The target was barstar (barnase inhibitor) from Streptomyces.

Target sequence: MTEPAPHRLDLTGVRDRDALLRRCAEDLGFPDYFGHNWDALDDCLRDLMWWGEPPAVGWVIAVRGWDELCRELPESARVLGEILADAATHWRNQGVPLTVTLDDDEPRPHH

Starting nanobody (VHH) binder, numbered sequentially along the chain: DVQLVESGGGLVQPGGSLRLSCAASGFSISNLAMGWFRQAPGKEREFIGAILVSIDRTYYEVSEKGRFTISRDNSKNTLYLQMNSLRPEDTAVYYCAASRTLDLGGEYQYWGQGTLVTVSS

All structures and outcomes described here were predicted by computation, and none was measured.

## Candidate 1: D103I

D103I replaced the binder's Asp103, a CDR3 residue that lay against target Ala88 and formed a salt bridge with target Arg92. Adding it was predicted to make binding much weaker. No reliable pose emerged, but the site probably needed a polar side chain. The starting design remained the current lead.

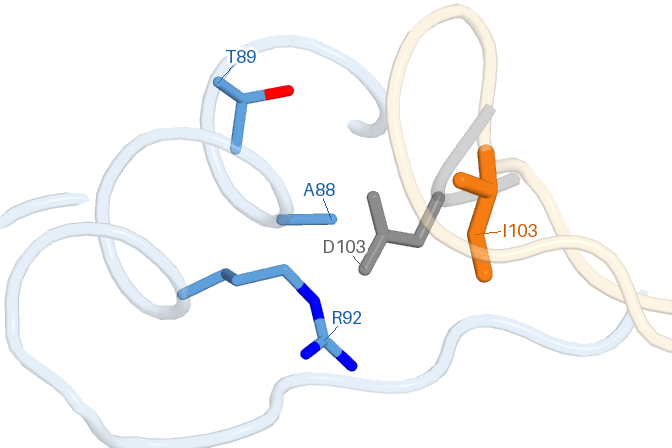
D103I is shown with the old side chain in gray, the new one in orange, and target Ala88, Thr89 and Arg92 in blue. Only one of the repeated predictions is pictured each time, with dashes for its possible hydrogen bonds; the description keeps to bonds found in a majority of the models.

## Candidate 2: S54V + L102P + G105Q

In CDR2, Ser54 had hydrogen-bonded to target Trp66. In CDR3, Gly105 grazed target Arg92, while Leu102 nestled among target Leu84, Ala85, Val100 and Leu102, pairing backbones with Val100. The substituted form was predicted to grip far less tightly and could not be placed with confidence. Proline lacks an amide hydrogen and may have broken the pairing, although its effect was not isolated.

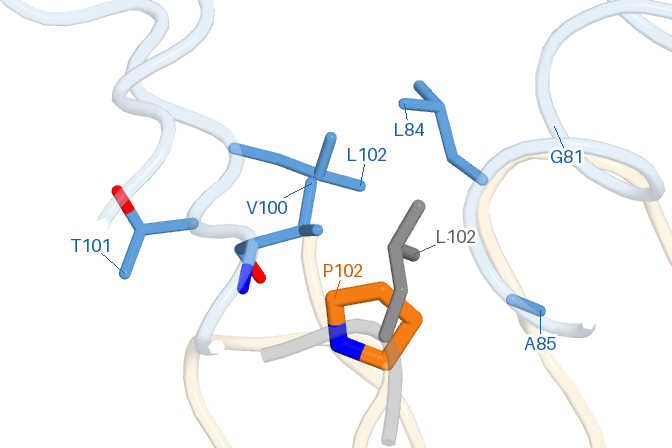
L102P is laid onto the earlier pose, beside target Leu84, Ala85, Val100 and Leu102.

## Candidate 3: I55T + L102F + D103S

Ile55 in CDR2 had rested on target Trp66, Arg78, Gly81 and Glu82. Binder Leu102 occupied its hydrophobic patch, and binder Asp103 paired with target Arg92. With these substitutions, the modelled binder gripped worse. Its pose was uncertain, so lost packing at 55, crowding at 102 and shorter polar reach at 103 all remained possible causes.

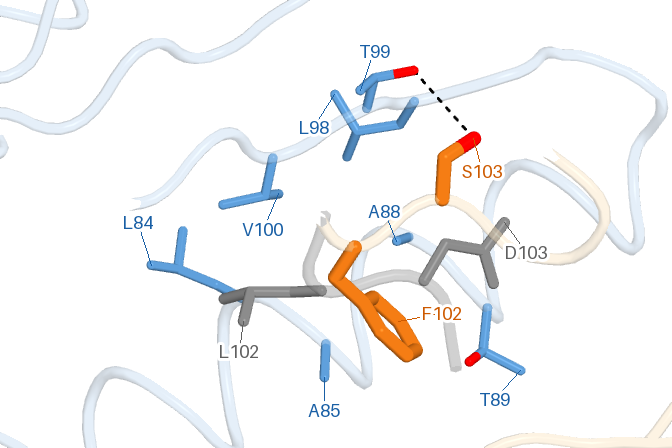
L102F + D103S appear with target Leu84, Ala85, Ala88 and Val100.

## Candidate 4: I55Q

I55Q changed only binder Ile55, which lay on target Trp66 and the helix bearing Arg78, Gly81 and Glu82. The predicted effect was a looser hold. No dependable pose was obtained, but polar glutamine was probably a poor replacement for a compact hydrophobic group against this helix.

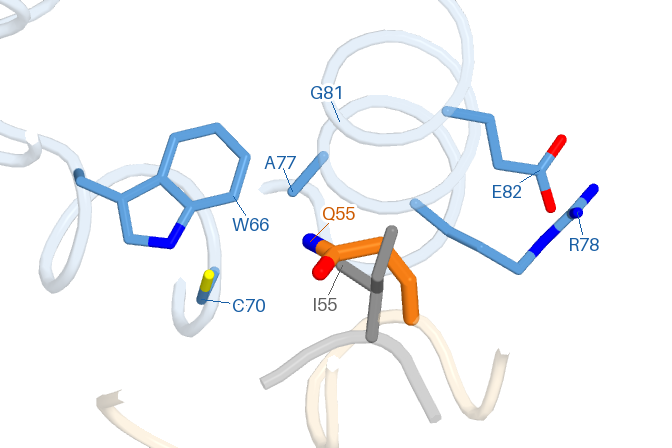
I55Q is drawn near target Trp66, Arg78, Gly81 and Glu82.

## Candidate 5: Y59R + R100I

Tyr59 in CDR2 had no consistent partner, and Arg100 in CDR3 paired backbones with target Leu102. In this variant, the computed interaction was roughly preserved, and the current lead stayed. Ile100 kept the backbone bond, which needs no particular side chain. Binder Arg59 approached the like charge of target Arg92, while binder Arg57 gained contact with target Ala85, so small effects may have cancelled.

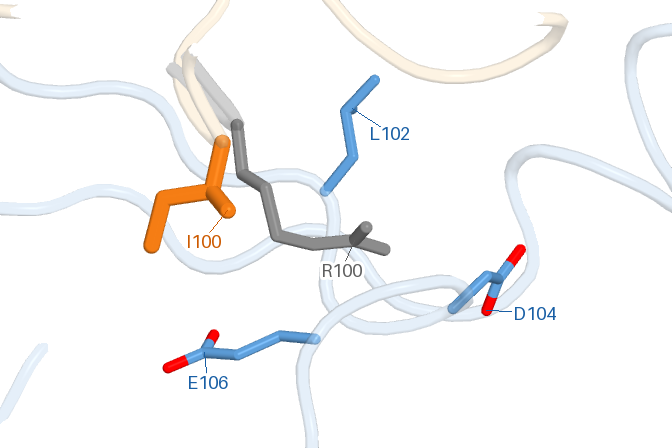
R100I is shown beside target Leu102, Asp104 and Glu106.

## Candidate 6: G106S

G106S added a small polar side chain in CDR3, where glycine had only brushed target Arg92. Once it was made, binding was expected to be better, and this candidate became the current lead. Ser106 merely grazed target Thr99. However, binder Asp103 exchanged its salt bridge for a hydrogen bond to the backbone of target Val100, and binder Ile55 left target Arg78. Serine may have acted indirectly by restricting the loop's shape.

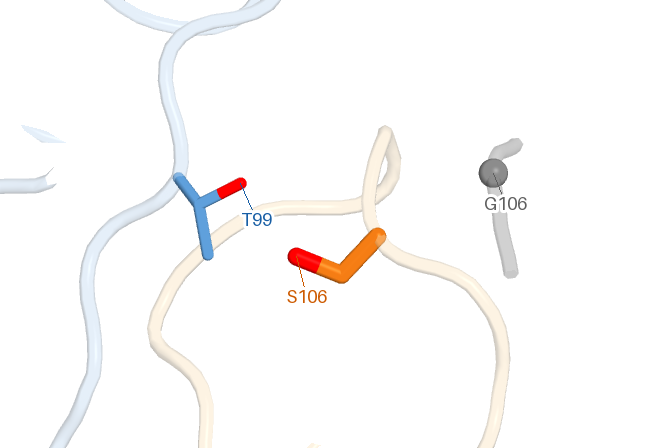
G106S is shown near target Thr99, with the old binder laid onto the new pose.

## Candidate 7: F27K + R57H + R100W

Phe27 in CDR1 had scarcely reached target Glu106. Arg57 in CDR2 bonded to the backbone of target Glu82 and formed a salt bridge with target Asp86, while binder Arg100 paired with target Leu102. Adding the three substitutions was predicted to weaken binding greatly.

Lys27 gained a salt bridge with target Glu106 and Trp100 kept the backbone bond, but His57 only leaned on target Glu82. Binder Asp103 also switched from target Val100 back to Arg92. The lost polar bonds may have outweighed the gains.

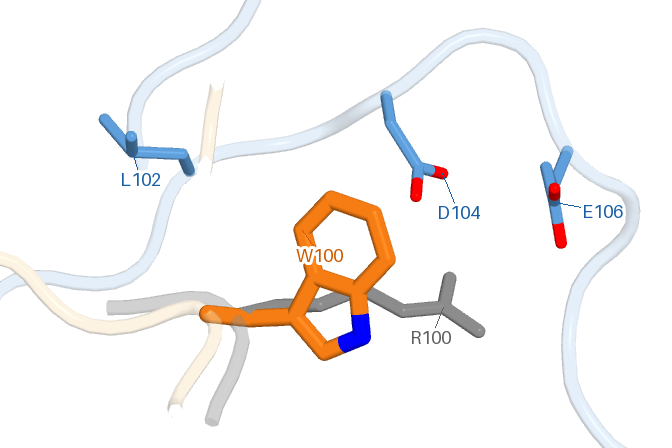
R100W appears with target Leu102, Asp104 and Glu106.

## Candidate 8: N31K + D103L

Asn31 in CDR1 had hydrogen-bonded to target Asp67, and binder Asp103 touched target Ala88 and bonded to the backbone of Val100. This form gripped far less tightly in the prediction and had no trustworthy pose. Leucine's side chain cannot hydrogen-bond, which suggested the same difficulty as D103I, though Lys31 could have contributed.

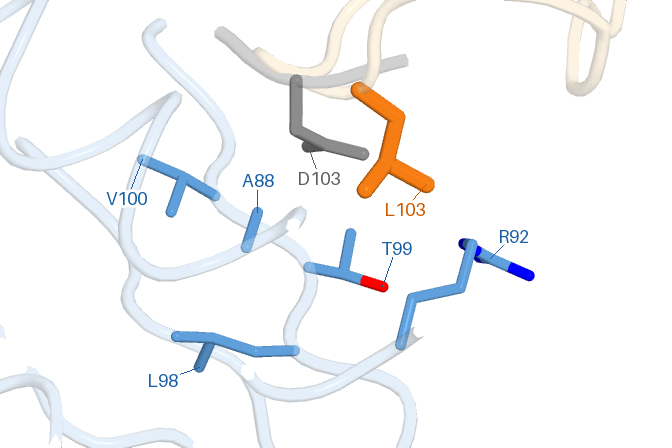
D103L is drawn among target Ala88, Arg92, Leu98, Thr99 and Val100.

## Candidate 9: S54L + T101I

Binder Ser54 had touched and hydrogen-bonded to target Trp66, while Thr101 in CDR3 lay against the target's own Thr101. With S54L + T101I, the binder was predicted to grip worse. Leu54 contacted target Trp66, Ala77 and Arg78 without the hydrogen bond, and Ile101 only skimmed the target strand. Binder Leu102 lost target Trp66 and binder Asp103 lost its bond to target Val100, suggesting a less well seated CDR3.

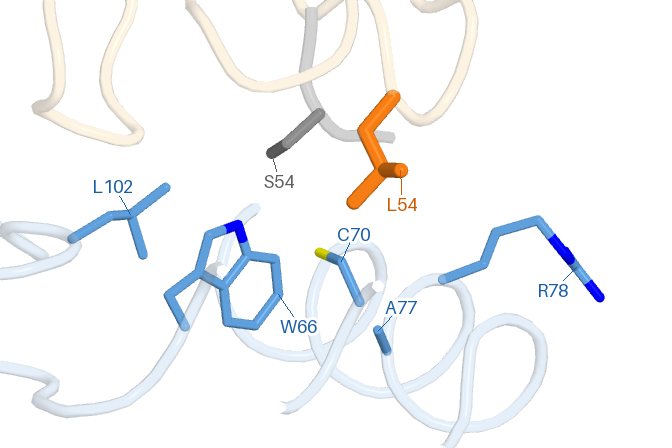
S54L is shown with target Trp66, Ala77 and Arg78.

## Candidate 10: R57K + G105A

Binder Arg57 had linked target Glu82 and Asp86, and binder Gly105 lightly touched target Arg92. The computed effect of this pair was a much looser hold. Ala105 still hardly met the target, and Lys57 rested on Glu82 with neither of arginine's polar bonds. Binder Asp103 again traded target Val100 for Arg92. Positive charge alone may not have replaced the branched guanidinium group, although alanine could also have disturbed CDR3.

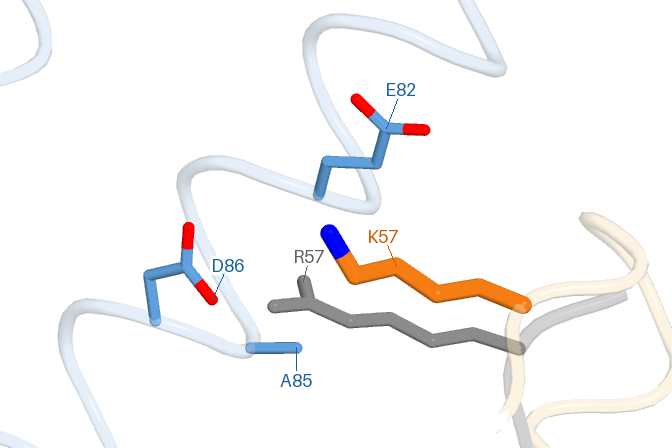
R57K appears beside target Glu82, Ala85 and Asp86.

## Candidate 11: S54I + G105D

These substitutions replaced binder Ser54, bonded to target Trp66, and binder Gly105, at the fringe of target Arg92. With both made, binding was expected to be better, and they joined G106S in the current lead.

The pose shifted. Binder Asp105 formed a salt bridge with target Arg92 and touched Pro97, while Ile54 met target Gly81. Binder Arg100 gained a salt bridge with target Asp104, though binder Asn31 lost its bond to target Asp67. The new charge pairs plausibly drove the gain.

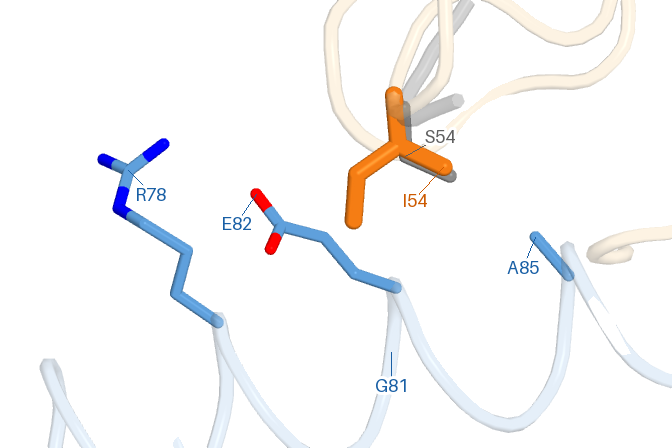
S54I is shown near target Arg78, Gly81, Glu82 and Ala85, with the old binder laid onto the new pose.

## Candidate 12: D105G

D105G removed the binder side chain that contacted target Arg92 and Pro97, leaving Ile54 in place. This reversal was predicted to make binding much weaker. Gly105 made no lasting contact, binder Arg100 lost target Asp104, and binder Ile55 and Leu102 left target Ala85. The aspartate, rather than Ile54, therefore appeared responsible for the preceding gain.

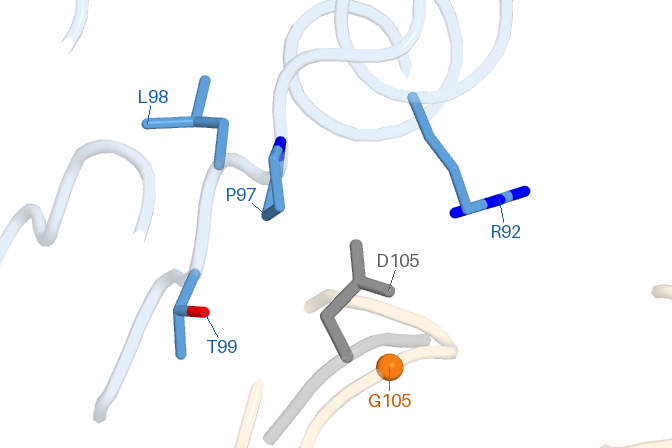
D105G is drawn with target Arg92, Pro97, Leu98 and Thr99.

## Candidate 13: N31K + L32Y

In CDR1, Asn31 now only brushed target Trp66 and Leu102, and Leu32 had no regular contact. The N31K + L32Y form was modelled to grip far less tightly. In a shifted pose, Lys31 touched target Cys70 and formed a salt bridge with Asp67, but sat near the like charge of target Arg71. Tyr32 found no partner. Binder Arg100 lost its own bridge to Asp67, so lysine may have competed for that acid.

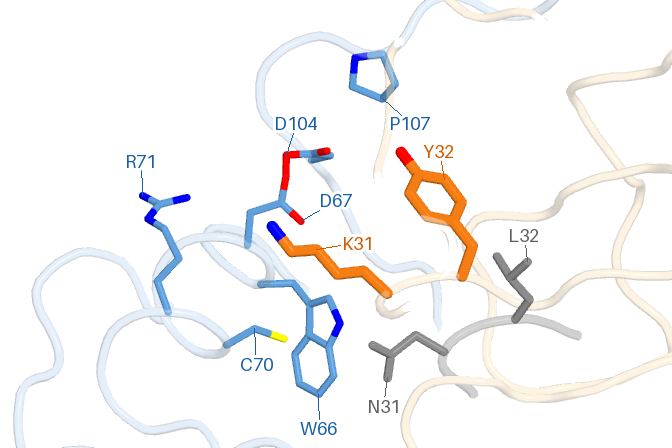
N31K + L32Y appear with target Trp66, Asp67, Cys70 and Arg71.

## Candidate 14: R100M

In the current lead, Arg100 formed salt bridges with target Asp67 and Asp104 as well as pairing backbones with target Leu102. With R100M, the predicted grip was far worse, and no convincing pose remained. Loss of the charge pairs was the likely cause. Isoleucine had been tolerated in candidate 5, but arginine had made no such bridges in that background.

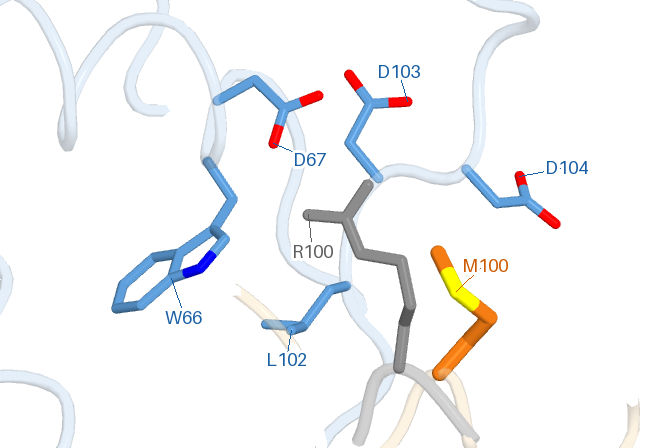
R100M is shown near target Asp67, Leu102 and Asp104.

## Candidate 15: I55H + D105E

Binder Ile55 had lain on target Glu82 and Ala85, and binder Asp105 engaged target Arg92 and Pro97. The predicted effect of changing both was a much looser hold, with no reliable placement. Histidine may have fitted the helix poorly, or the longer glutamate may have misplaced its charge.

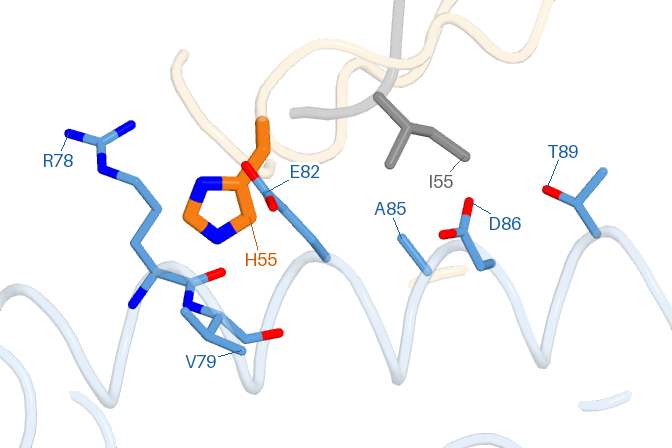
I55H is laid onto the earlier pose, beside target Arg78, Glu82, Ala85 and Asp86.

## Candidate 16: L32Y + D103N

Binder Leu32 had lacked a stable partner, while binder Asp103 touched target Thr99 and bonded to the backbone of Val100. In this variant, the computed interaction was strengthened, and it became the current lead.

The pose moved, and Tyr32 hydrogen-bonded to target Asp67 and touched target Leu102. Binder Asn31 engaged target Trp66, Asp67 and Cys70, perhaps offsetting the loss of both salt bridges from binder Arg100. Asn103 bonded to the backbones of target Leu98 and Val100, probably because an amide can both donate and accept hydrogen bonds. Neither substitution was tested alone.

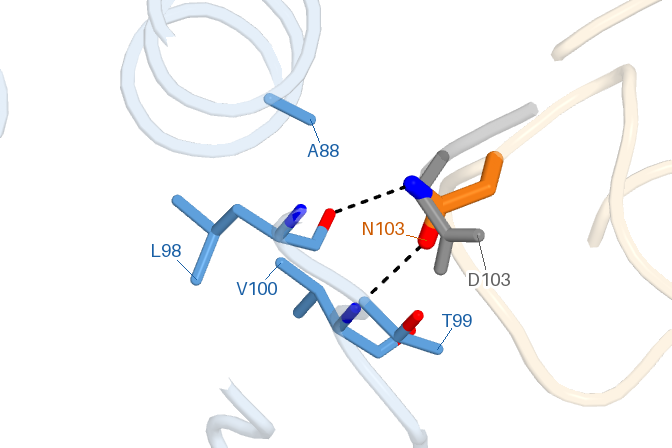
D103N is drawn beside target Ala88, Leu98, Thr99 and Val100.

## Candidate 17: N31G + I54S + L104P

Binder Asn31 had contacted target Trp66, Asp67 and Cys70, and binder Ile54 lay on target Trp66, Ala77 and Arg78. Leu104 in CDR3 had no persistent contact. With all three replaced, binding was expected to be better, and this candidate became the current lead.

In another shift, Ser54 regained its hydrogen bond to target Trp66, Pro104 met target Ala85, and binder Ile55 added contact with Trp66 and a backbone bond to target Arg78. Gly31 barely reached the target, and binder Tyr32 lost its contacts. A better seated CDR2 and a stiffer CDR3 may have outweighed the CDR1 losses.

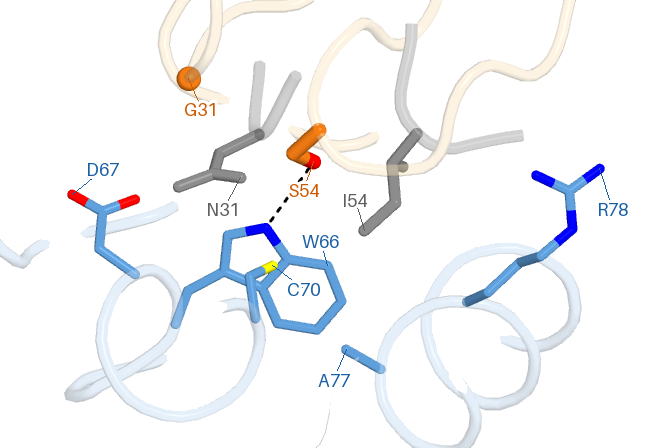
I54S + N31G appear with target Trp66, Asp67, Cys70, Ala77 and Arg78.

## Candidate 18: L102W

Binder Leu102 had sat among target Trp66, Leu84, Val100 and Leu102, pairing backbones with Val100. The L102W form was predicted to grip far less tightly. Tryptophan kept the backbone bond but touched target Gly81 instead of Leu84. Binder Ile55 lost its newly gained contacts, although binder Arg57 gained a salt bridge with target Asp86. The large ring probably could not settle as deeply and displaced CDR2.

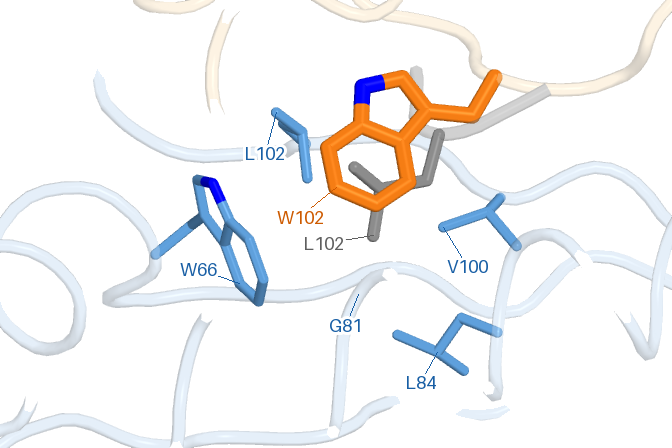
L102W is shown among target Trp66, Gly81, Leu84, Val100 and Leu102.

## What the predictions favored

Candidate 17 ranked highest, with a confidently modelled interface and predicted binding far better than that of the starting design. It carried N31G + L32Y + D103N + L104P + G105D + G106S.

Final sequence: DVQLVESGGGLVQPGGSLRLSCAASGFSISGYAMGWFRQAPGKEREFIGAILVSIDRTYYEVSEKGRFTISRDNSKNTLYLQMNSLRPEDTAVYYCAASRTLNPDSEYQYWGQGTLVTVSS

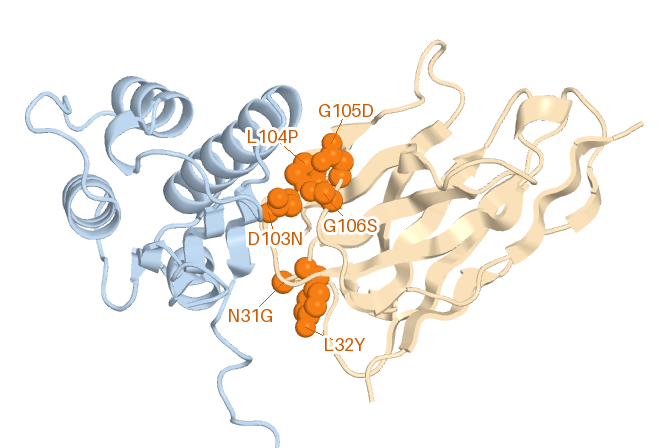
The whole final complex shows the target in pale blue, the binder in pale orange, and side chains that differ from the start as orange spheres.

The predictions favored a CDR3 that hydrogen-bonded along the target strand from Leu98 to Leu102. On the binder, this meant leucine at 102 to fill the hydrophobic patch and a polar residue at 103, asparagine in the best design, to meet the target backbone. Charges flanked this core, with binder Arg100 facing target Asp67 and Asp104 and binder Asp105 facing target Arg92. Serine at 106, and possibly proline at 104, seemed to support the loop.

In CDR2, they favored hydrophobic Ile55 against the target helix and Arg57 near its acids, Glu82 and Asp86. Binder Ser54 suited target Trp66, although isoleucine was also accommodated there.

Single substitutions argued against tryptophan at binder position 102, isoleucine at 103, glutamine at 55, and removing the charge at 100 or 105 once it was paired. Lysine at 31, proline or phenylalanine at 102, and replacements for Arg57 were disfavored only in combinations, so the case for avoiding them was less certain.